Student: The target is a sugar 3,4-ketoisomerase QdtA cupin domain-containing protein from Flavobacteriaceae.

Target sequence: MWENSNPKLIKGGIHQDHRGSISFVNDFSLGRIKRFYTLSHPNTSIVRAWQGHKKQTRCFHVTKGVFFVACVKIDDWENPSKSLQAETFILDSKEPSVLFVPKGYANGIKALQNDSILLSFSETAFDDKIEDDEFRYDSNLWVDWKSIN

Starting nanobody: QVQLVESGGGLVQAGGSLRLSCAASGRTDSIKIMGWFRQAPGKEREIVGAIVSLVKTTYYADSVRGRVTISRDYAQNTVYLQMNSLKPEDTAVYYCAAATSYQSLRLLKPEDLDYWGQGTQVTVSS

Here is the predicted structure of the unmutated complex.
């Protein structure tokens, strides 16, 4: 999966019993993951876009609520085309999954339910960050976020 | 269970337009993705396009991009396929289909769909 050139939705599942539930994504290997962080969006109006990594991958998993995630393959890191097409995904905590985002992509996210929580996984330890690999672009470039829910 | 019923197929001349409808009934709140597929004689069933129910984002196959539009009426649980600039190559049985789990629309295959309609014939004459 780590050599994929396109975003990949890795499907998992849930086991439910009288004690609660266990959500799992067994096809997602943690062997290359060195850190993670959580982020939460209290409401559905918040947009985080666009964050790109030329040399790094990202993986996303939603533990509460629902996120819309858009991924764009960047053609020119200094001046990307405004006409690039986004590939879009729904990450719903009731359908556990991990979205693998390859290097060379920018992503944007928006919660579709209040109080949604997303995990972000990185192959790079915090103190070993790859220099000059954080690219940011105007949120309005490739997705009309107002039309999303 | 979910039931899907297509309508709006028929005979049309090349360059013409048709609007197909797919009415969904039953447990329609379980539907995450609605799609249109088509099957020409002697060929495999192929995607035409799909829409995610929750956020109305769409995907269209390259062979029809720019000529078709998928829209949804949530109040009537109906999905439409507007087809314009029709070509003889568009002649096929068109199927409505639904999935109850989220999928990548770009990679959507017939085996990812949980429910299928009976199909409606579209014939484009030259």
């Amino acid at each position: 999966m780590w050599e994929n050139s396109n975003p990949k939705l890795i499907k998992g599942g849930i086991h439910q019993d009288h004690r609660g539930s266990i959500s799992f994504v067994n096809d997602f290997s943690l062997g290359r993951i060195k850190r993670f962080y959580t982020l939460s969006h209290p409401n559905t109006s918040i947009v985080r876009a666009w964050q790109g990594h030329k040399k790094q991958t990202r993986c996303f998993h939603v533990t509460k609520g629902v996120f819309f995630v858009a991924c764009v393959k960047i053609d020119d890191w200094e001046n990307p085309s405004k006409s690039l097409q986004a590939e879009t995904f729904i990450l719903d905590s009731k359908e556990p999954s991990v979205l693998f985002v390859p290097k060379g992509y920018a992503n944007g996210i928006k919660a579709l339910q209040n109080d949604s929580i997303l995990l972000s996984f990185s192959e790079t330890a915090f103190d070993d960050k790859i220099e000059d690999d954080e690219f940011r672009y105007d949120s309005n470039l490739w997705v009309d976020w107002k039309s999303i829910n | 269970q979910v039931q899907l019923v297509e309508s709006g197929g028929g005979l049309v001349q090349a360059g013409g337009s048709l609007r197909l409808s797919c009415a969904a009934s039953g447990r329609t709140d379980s539907i995450k993705i609605m799609g249109w597929f088509r099957q020409a004689p002697g060929k495999e069933r192929e995607i035409v396009g799909a829409i995610v129910s929750l956020v109305k984002t769409t995907y269209y196959a390259d062979s029809v991009r720019g000529r078709v539009t998928i829209s949804r009426d949530y109040a009537q649980n109906t999905v439409y396929l507007q087809m314009n600039s029709l070509k003889p190559e568009d002649t096929a049985v068109y199927y409505c289909a639904a999935a109850t789990s989220y999928q990548s629309l770009r990679l959507l295959k017939p085996e990812d769909l949980d429910y299928w309609g009976q199909g409606t014939q579209v014939t484009v004459s030259s």

Tutor: All the structures and binding changes we discuss are computational predictions, not experimental observations.

Student: Numbering straight along each chain, the first change is Thr57→Val in the nanobody's CDR2. The threonine rests against the target's Phe68.

Tutor: Predicted affinity falls sharply, and the model finds no reliable binding pose. Valine is about the same size but has no hydroxyl. The contact with Phe68 alone doesn't explain why that matters so much, and the starting design remains the running best.

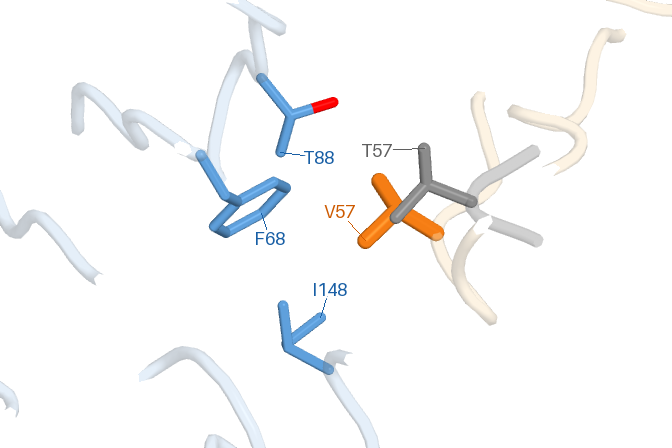
Thr57→Val near the target's Phe68, Thr88 and Ile148, with the old side chain gray, the new one orange and target residues blue. Dashes in these pictures mark polar contacts in a single prediction; some don't hold up in repeat predictions, and the text doesn't count them.

Student: What about Met34→Val in CDR1? The methionine has no steady contact with the target.

Tutor: That comes out ahead in the prediction and becomes the running best. Val34 makes no steady contact either, and the binder's Val55 loses its contact with the target's Ile148. The gain may be indirect, perhaps through how the loops are supported.

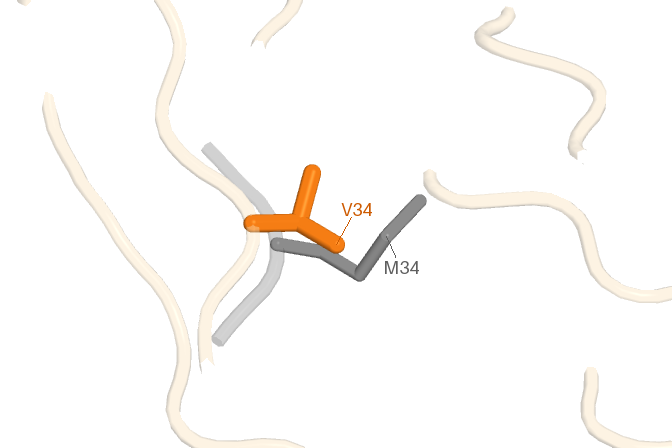
Met34→Val, with no target residue close enough to be drawn.

Student: Then Val52→Trp + Thr57→Val, both in CDR2. Val52 only grazes the target's Ile90. In this background, Thr57 touches Phe68 and hydrogen-bonds to Thr88.

Tutor: The design ranks higher, and both changes carry forward. Trp52 hydrogen-bonds to Thr88 and lies across Thr88, Phe89 and Ile90, while Val57 sits against Phe68 and Thr88. Elsewhere, the binder's Tyr102 and Gln103 gain hydrogen bonds to Asp92 and Lys11. The broad ring probably covers a stretch of target strand that valine could hardly reach. It may also make the threonine's hydroxyl dispensable, though this pair doesn't separate the two effects.

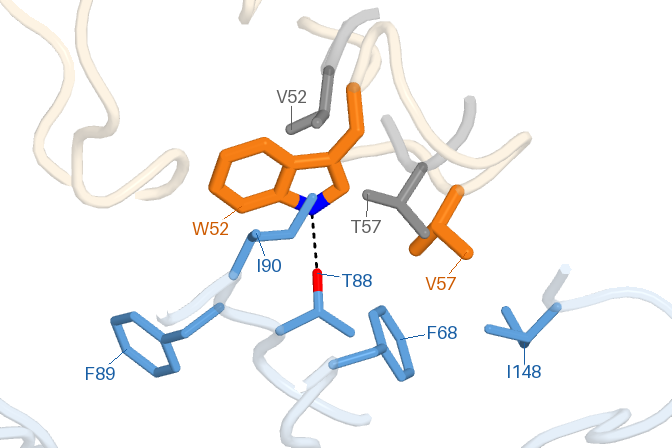
Val52→Trp + Thr57→Val beside the target's Phe68, Thr88, Phe89 and Ile90.

Student: How does Leu54→Ile fare? This CDR2 leucine nestles against the target's Ile90 and Leu112.

Tutor: Predicted affinity is essentially unchanged, so the running best keeps leucine. Isoleucine reaches the same two residues, although the binder's Tyr102 loses its hydrogen bond to Asp92. This hydrophobic patch seems to accept either shape.

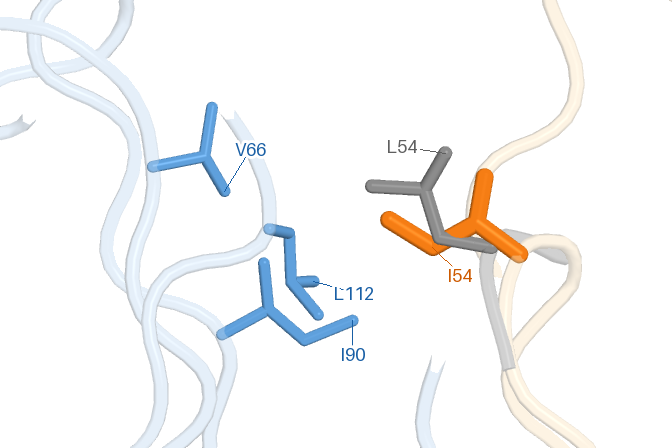
Leu54→Ile with the target's Val66, Ile90 and Leu112.

Student: In CDR3 there is Arg106→Pro. The arginine touches the target's Asn6 and forms a salt bridge with Glu87.

Tutor: It comes out far behind in the prediction. Proline still touches Glu87 but cannot pair with its charge. The binder's Tyr102 and Gln103 also lose hydrogen bonds to Glu95 and Lys11, and new contacts with Gln85 and Glu95 don't compensate. Losing the positive charge is a likely cost, and proline may distort the loop as well.

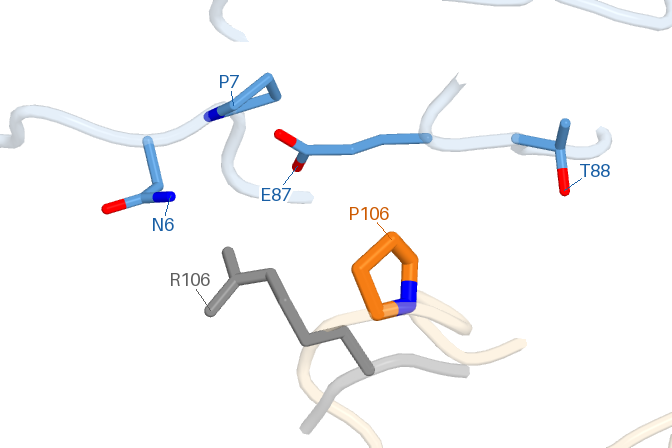
Arg106→Pro near the target's Asn6, Pro7 and Glu87.

Student: And Trp52→His + Arg106→Gly? The tryptophan covers the target's Thr88 through Ile90, and the arginine meets Asn6 and Glu87.

Tutor: This ranks much lower than the running best. His52 keeps the same partners, including the hydrogen bond to Thr88, but Gly106 has no steady contact. Both the smaller ring and the missing salt bridge could contribute.

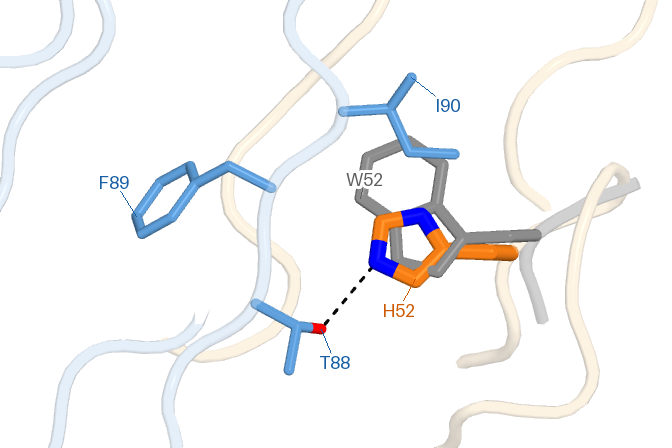
The Trp52→His change with the target's Thr88, Phe89 and Ile90.

Student: Next is Val55→Leu + Arg106→Thr. Val55, in CDR2, sits among the target's Phe68, Leu112 and Ile148, while Arg106 pairs with Glu87.

Tutor: Predicted affinity falls a long way. Leu55 touches Phe68 and Ile90 but leaves Leu112 and Ile148, and neighboring Leu54 loses both its contacts. Thr106 offers Glu87 a hydrogen bond without a countercharge. The longer leucine may unseat CDR2, but we can't divide the cost between the changes.

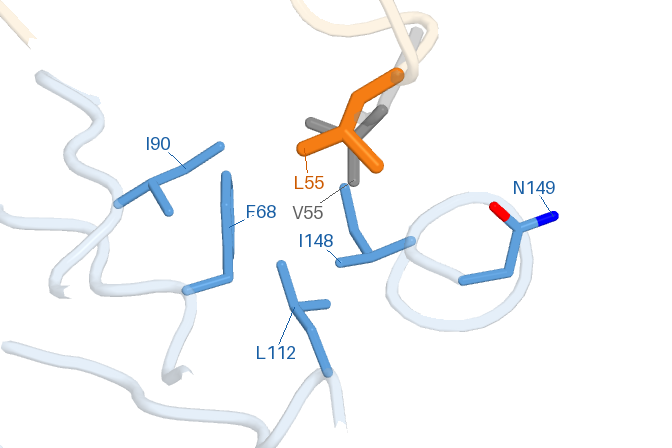
The Val55→Leu change among the target's Phe68, Ile90, Leu112 and Ile148.

Student: What happens with Lys32→Arg + Leu54→Ile? Lys32, in CDR1, just brushes the target's Glu95, and Leu54 touches Ile90 and Leu112.

Tutor: The design ranks about level, and neither change is kept. Arg32 forms a salt bridge with Glu95 and Ile54 retains the leucine's contacts, but the binder loses hydrogen bonds to Asp92 and Lys11. Since Leu54→Ile alone is also neutral, the added salt bridge appears to bring no net benefit.

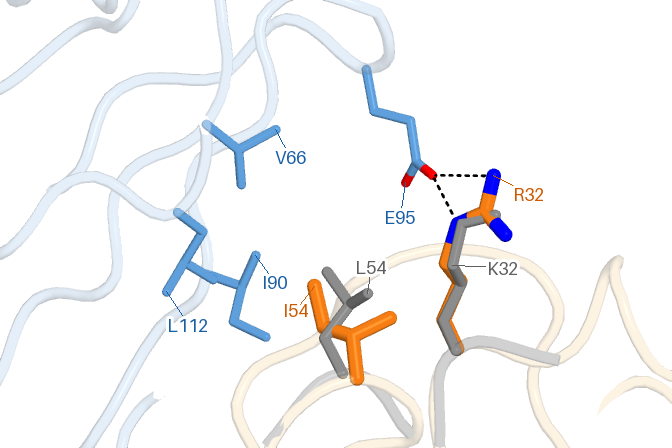
Lys32→Arg + Leu54→Ile with the target's Ile90, Glu95 and Leu112.

Student: Now take Val55→Arg alone, replacing the valine that meets the target's Phe68, Leu112 and Ile148.

Tutor: It ranks far lower, with no dependable pose. Those three partners are all hydrophobic, so a long, charged side chain probably finds too little room and nothing to offset its charge.

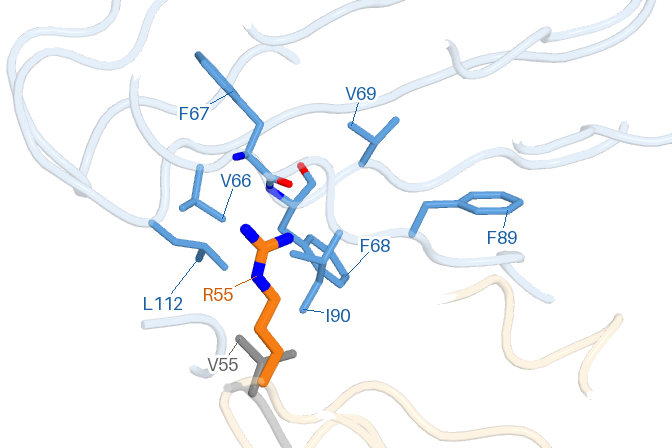
Val55→Arg overlaid on the earlier design's pose, near the target's Val66, Phe68, Ile90 and Leu112.

Student: Consider Ser104→Phe + Arg106→Ala in CDR3. The serine lightly touches the target's Leu9, Glu87 and Phe89, and the arginine has its salt bridge to Glu87.

Tutor: The pair comes out well behind in the prediction, and the model cannot place the binder with confidence. Phenylalanine may crowd a tight spot, while alanine removes the charge facing Glu87. Either could be enough.

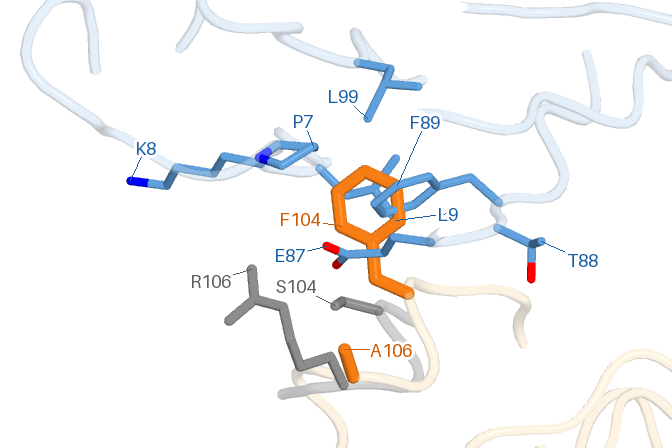
Ser104→Phe + Arg106→Ala overlaid on the earlier design's pose, near the target's Leu9, Glu87 and Phe89.

Student: How about Lys32→Tyr + Trp52→Thr? The lysine skims the target's Glu95, and the tryptophan spans Thr88, Phe89 and Ile90.

Tutor: Predicted affinity falls steeply, and the pose is too uncertain to read contacts from. Threonine is probably too small to cover the strand as tryptophan does, though the change at position 32 may contribute too.

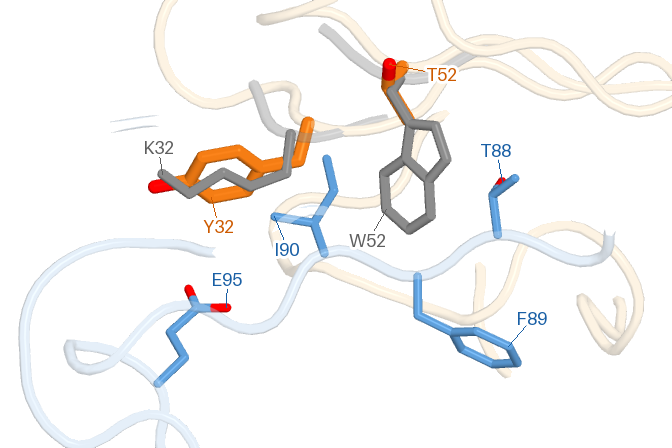
Lys32→Tyr + Trp52→Thr with the target's Thr88, Phe89, Ile90 and Glu95.

Student: Then Lys32→Gly + Leu105→Ala. Both old residues make only glancing contact, Lys32 with the target's Glu95 and Leu105, in CDR3, with Thr88.

Tutor: That ranks much lower and gives no convincing pose. Such light contacts don't explain the loss. One or both side chains may help hold the binder's loops in shape.

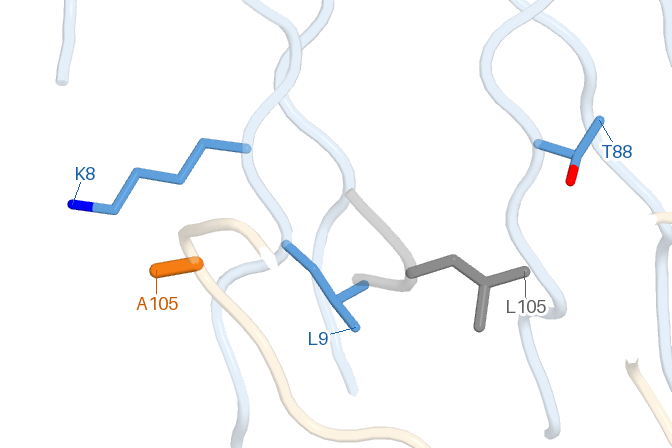
The Leu105→Ala change overlaid on the earlier design's pose, near the target's Lys8, Leu9 and Thr88.

Student: What does Trp52→His do by itself? Again, the tryptophan hydrogen-bonds to the target's Thr88 and lies along Phe89 and Ile90.

Tutor: Even alone, it comes out far behind in the prediction. Histidine keeps those partners, but the binder's Leu54 loses Ile90, Val55 loses Ile148, and Tyr102 loses its backbone hydrogen bond to Glu95. So the bond to Thr88 isn't sufficient. Tryptophan's larger hydrophobic face probably matters, and may help seat its neighbors. This also means the earlier loss with Gly106 can't simply be blamed on glycine.

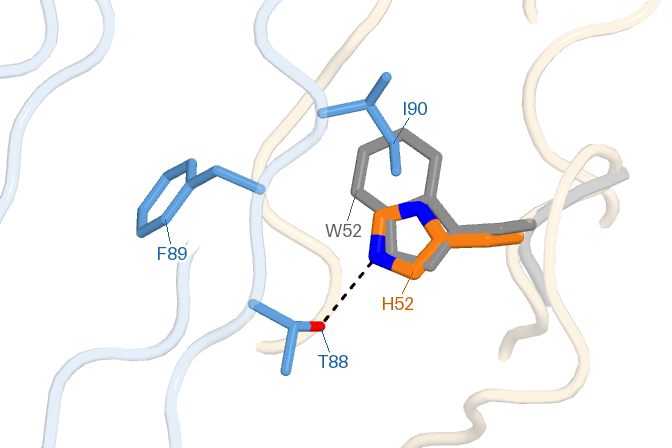
Trp52→His against the target's Thr88, Phe89 and Ile90.

Student: Next comes Gln103→Tyr + Leu107→Arg in CDR3. Gln103 hydrogen-bonds to the target's Lys11, and Leu107 has no steady partner.

Tutor: Predicted affinity rises, making this the running best. Tyr103 lies against Lys11. Arg107 touches and hydrogen-bonds to Asn6, and takes over the salt bridge with Glu87. The binder's Arg106 now hydrogen-bonds to the backbone of Gln85, and Ser104 settles against Phe89. Two arginines plausibly engage more of this polar region than one, and an aromatic ring suits lysine's long side chain, but neither change can claim the gain alone.

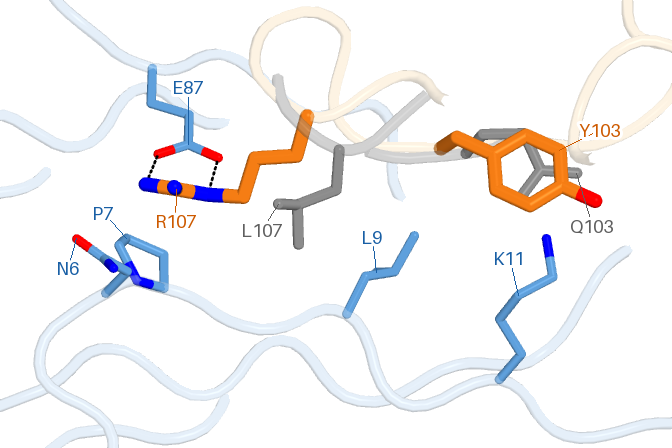
Gln103→Tyr + Leu107→Arg with the target's Asn6, Lys11 and Glu87.

Student: From there, what about Leu54→Val + Leu105→Tyr? Leu54 contacts the target's Ile90 and Leu112, while Leu105 scarcely reaches Thr88.

Tutor: The design ranks far lower, without a trustworthy pose. Valine may be too short for a patch that leucine and isoleucine both reach, or tyrosine may disturb CDR3. The pair leaves that open.

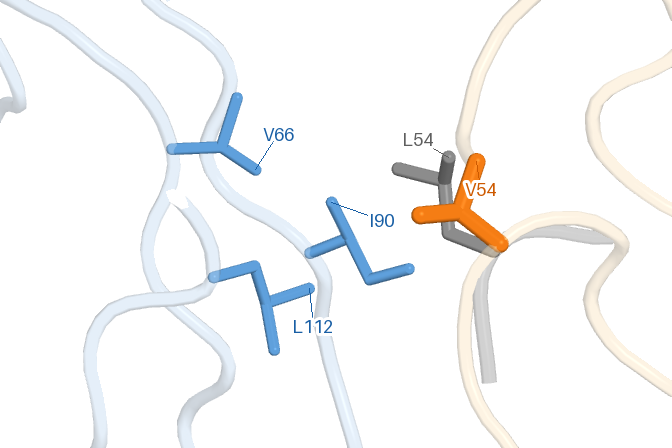
The Leu54→Val change overlaid on the earlier design's pose, near the target's Val66, Ile90 and Leu112.

Student: And Trp52→Val + Arg107→Leu, which restores two starting residues? Trp52 covers the target's Thr88 through Ile90, and Arg107 engages Asn6 and Glu87.

Tutor: Predicted affinity falls heavily. Val52 reaches only Ile90, and Leu107 hardly touches Glu87. The binder's Arg106 recovers the salt bridge, but Leu54 loses Ile90 and Val55 loses Phe68. This fits the need for a large ring at position 52, although losing Arg107 may add to the cost.

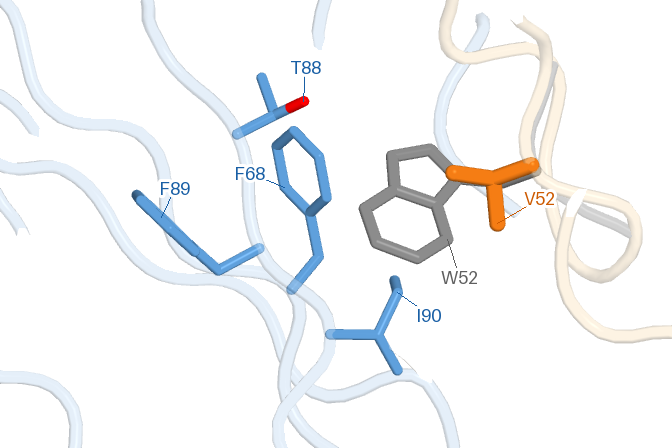
The Trp52→Val change near the target's Phe68, Thr88, Phe89 and Ile90.

Student: Take Leu54→Tyr + Tyr102→Asn. Leu54 meets the target's Ile90 and Leu112. Tyr102, in CDR3, lies against Ile90, Asp92 and Glu95, hydrogen-bonds to Asp92, and makes backbone hydrogen bonds with Lys11 and Glu95.

Tutor: This lands far behind in the prediction. Tyr54 keeps the leucine's partners and adds a hydrogen bond to Asp92. Asn102 keeps the backbone bonds and the Ile90 contact, and adds a hydrogen bond to Glu95, but no longer packs against Asp92 or Glu95. The new polar contacts may not repay the lost ring, or tyrosine may fit poorly at position 54.

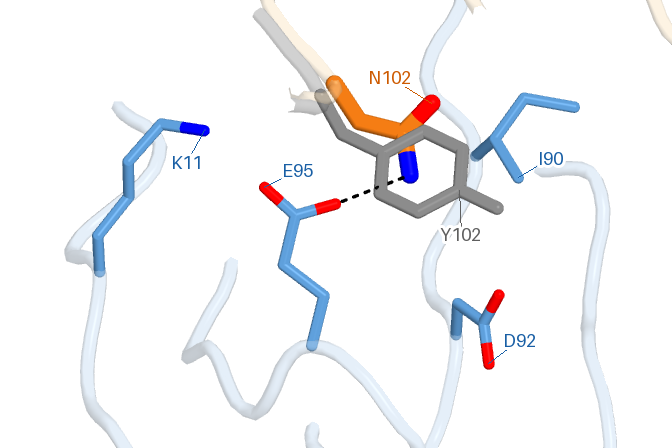
The Tyr102→Asn change with the target's Lys11, Ile90, Asp92 and Glu95.

Student: What of Ser104→Tyr + Leu105→Val? Ser104 now hydrogen-bonds to the target's Glu87 and touches Phe89, and Leu105 grazes Thr88.

Tutor: It ranks much lower, and no clear pose emerges. As with phenylalanine, a large ring at position 104 may not fit, but both designs carry a second change, so that remains an inference.

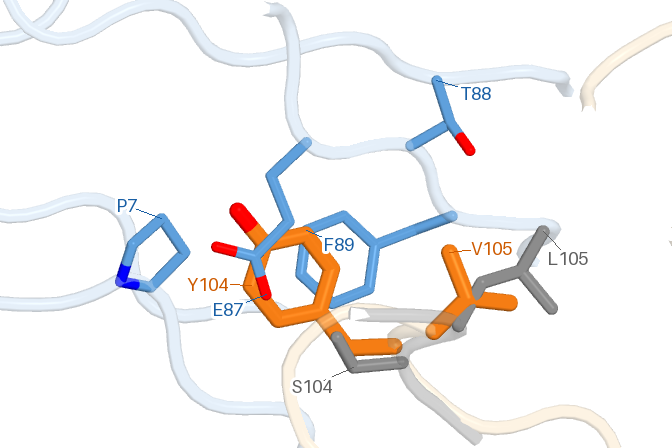
Ser104→Tyr + Leu105→Val overlaid on the earlier design's pose, near the target's Glu87, Thr88 and Phe89.

Student: Which design is best overall?

Tutor: The one carrying Met34→Val + Val52→Trp + Thr57→Val + Gln103→Tyr + Leu107→Arg. It ranks far higher than the start, and its interface is predicted with confidence.

Final nanobody: QVQLVESGGGLVQAGGSLRLSCAASGRTDSIKIVGWFRQAPGKEREIVGAIWSLVKVTYYADSVRGRVTISRDYAQNTVYLQMNSLKPEDTAVYYCAAATSYYSLRRLKPEDLDYWGQGTQVTVSS

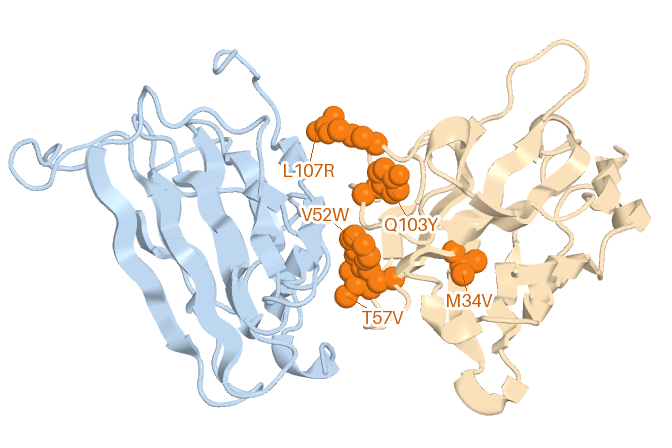
The final complex, with the target pale blue, the binder pale orange and the side chains that differ from the start as orange spheres.

Student: So what does this target want from a binder?

Tutor: The predictions favor a hydrophobic CDR2 over the target's Phe68, Thr88 through Ile90, Leu112 and Ile148. That means tryptophan at binder position 52, leucine or isoleucine at 54, and a compact valine at 55. Valine at 57 appears in a favored design only alongside Trp52. Away from the interface, Val34 is preferred to methionine.

In CDR3, they favor Tyr102 against the target's Ile90, Asp92 and Glu95, and a small serine at 104 beside Glu87 and Phe89. Tyr103 against Lys11 and Arg107 at Asn6 and Glu87 are favored as a pair, with Arg106 reaching the backbone of Gln85 and Ala86.

The clearest things to avoid are histidine at 52, arginine at 55 and proline at 106. Paired changes also warn against small residues at 52, bulky rings at 104, losing Arg106 or Tyr102, and replacing Leu105 despite its slight contact. An extra hydrogen bond or salt bridge does not by itself guarantee higher predicted affinity.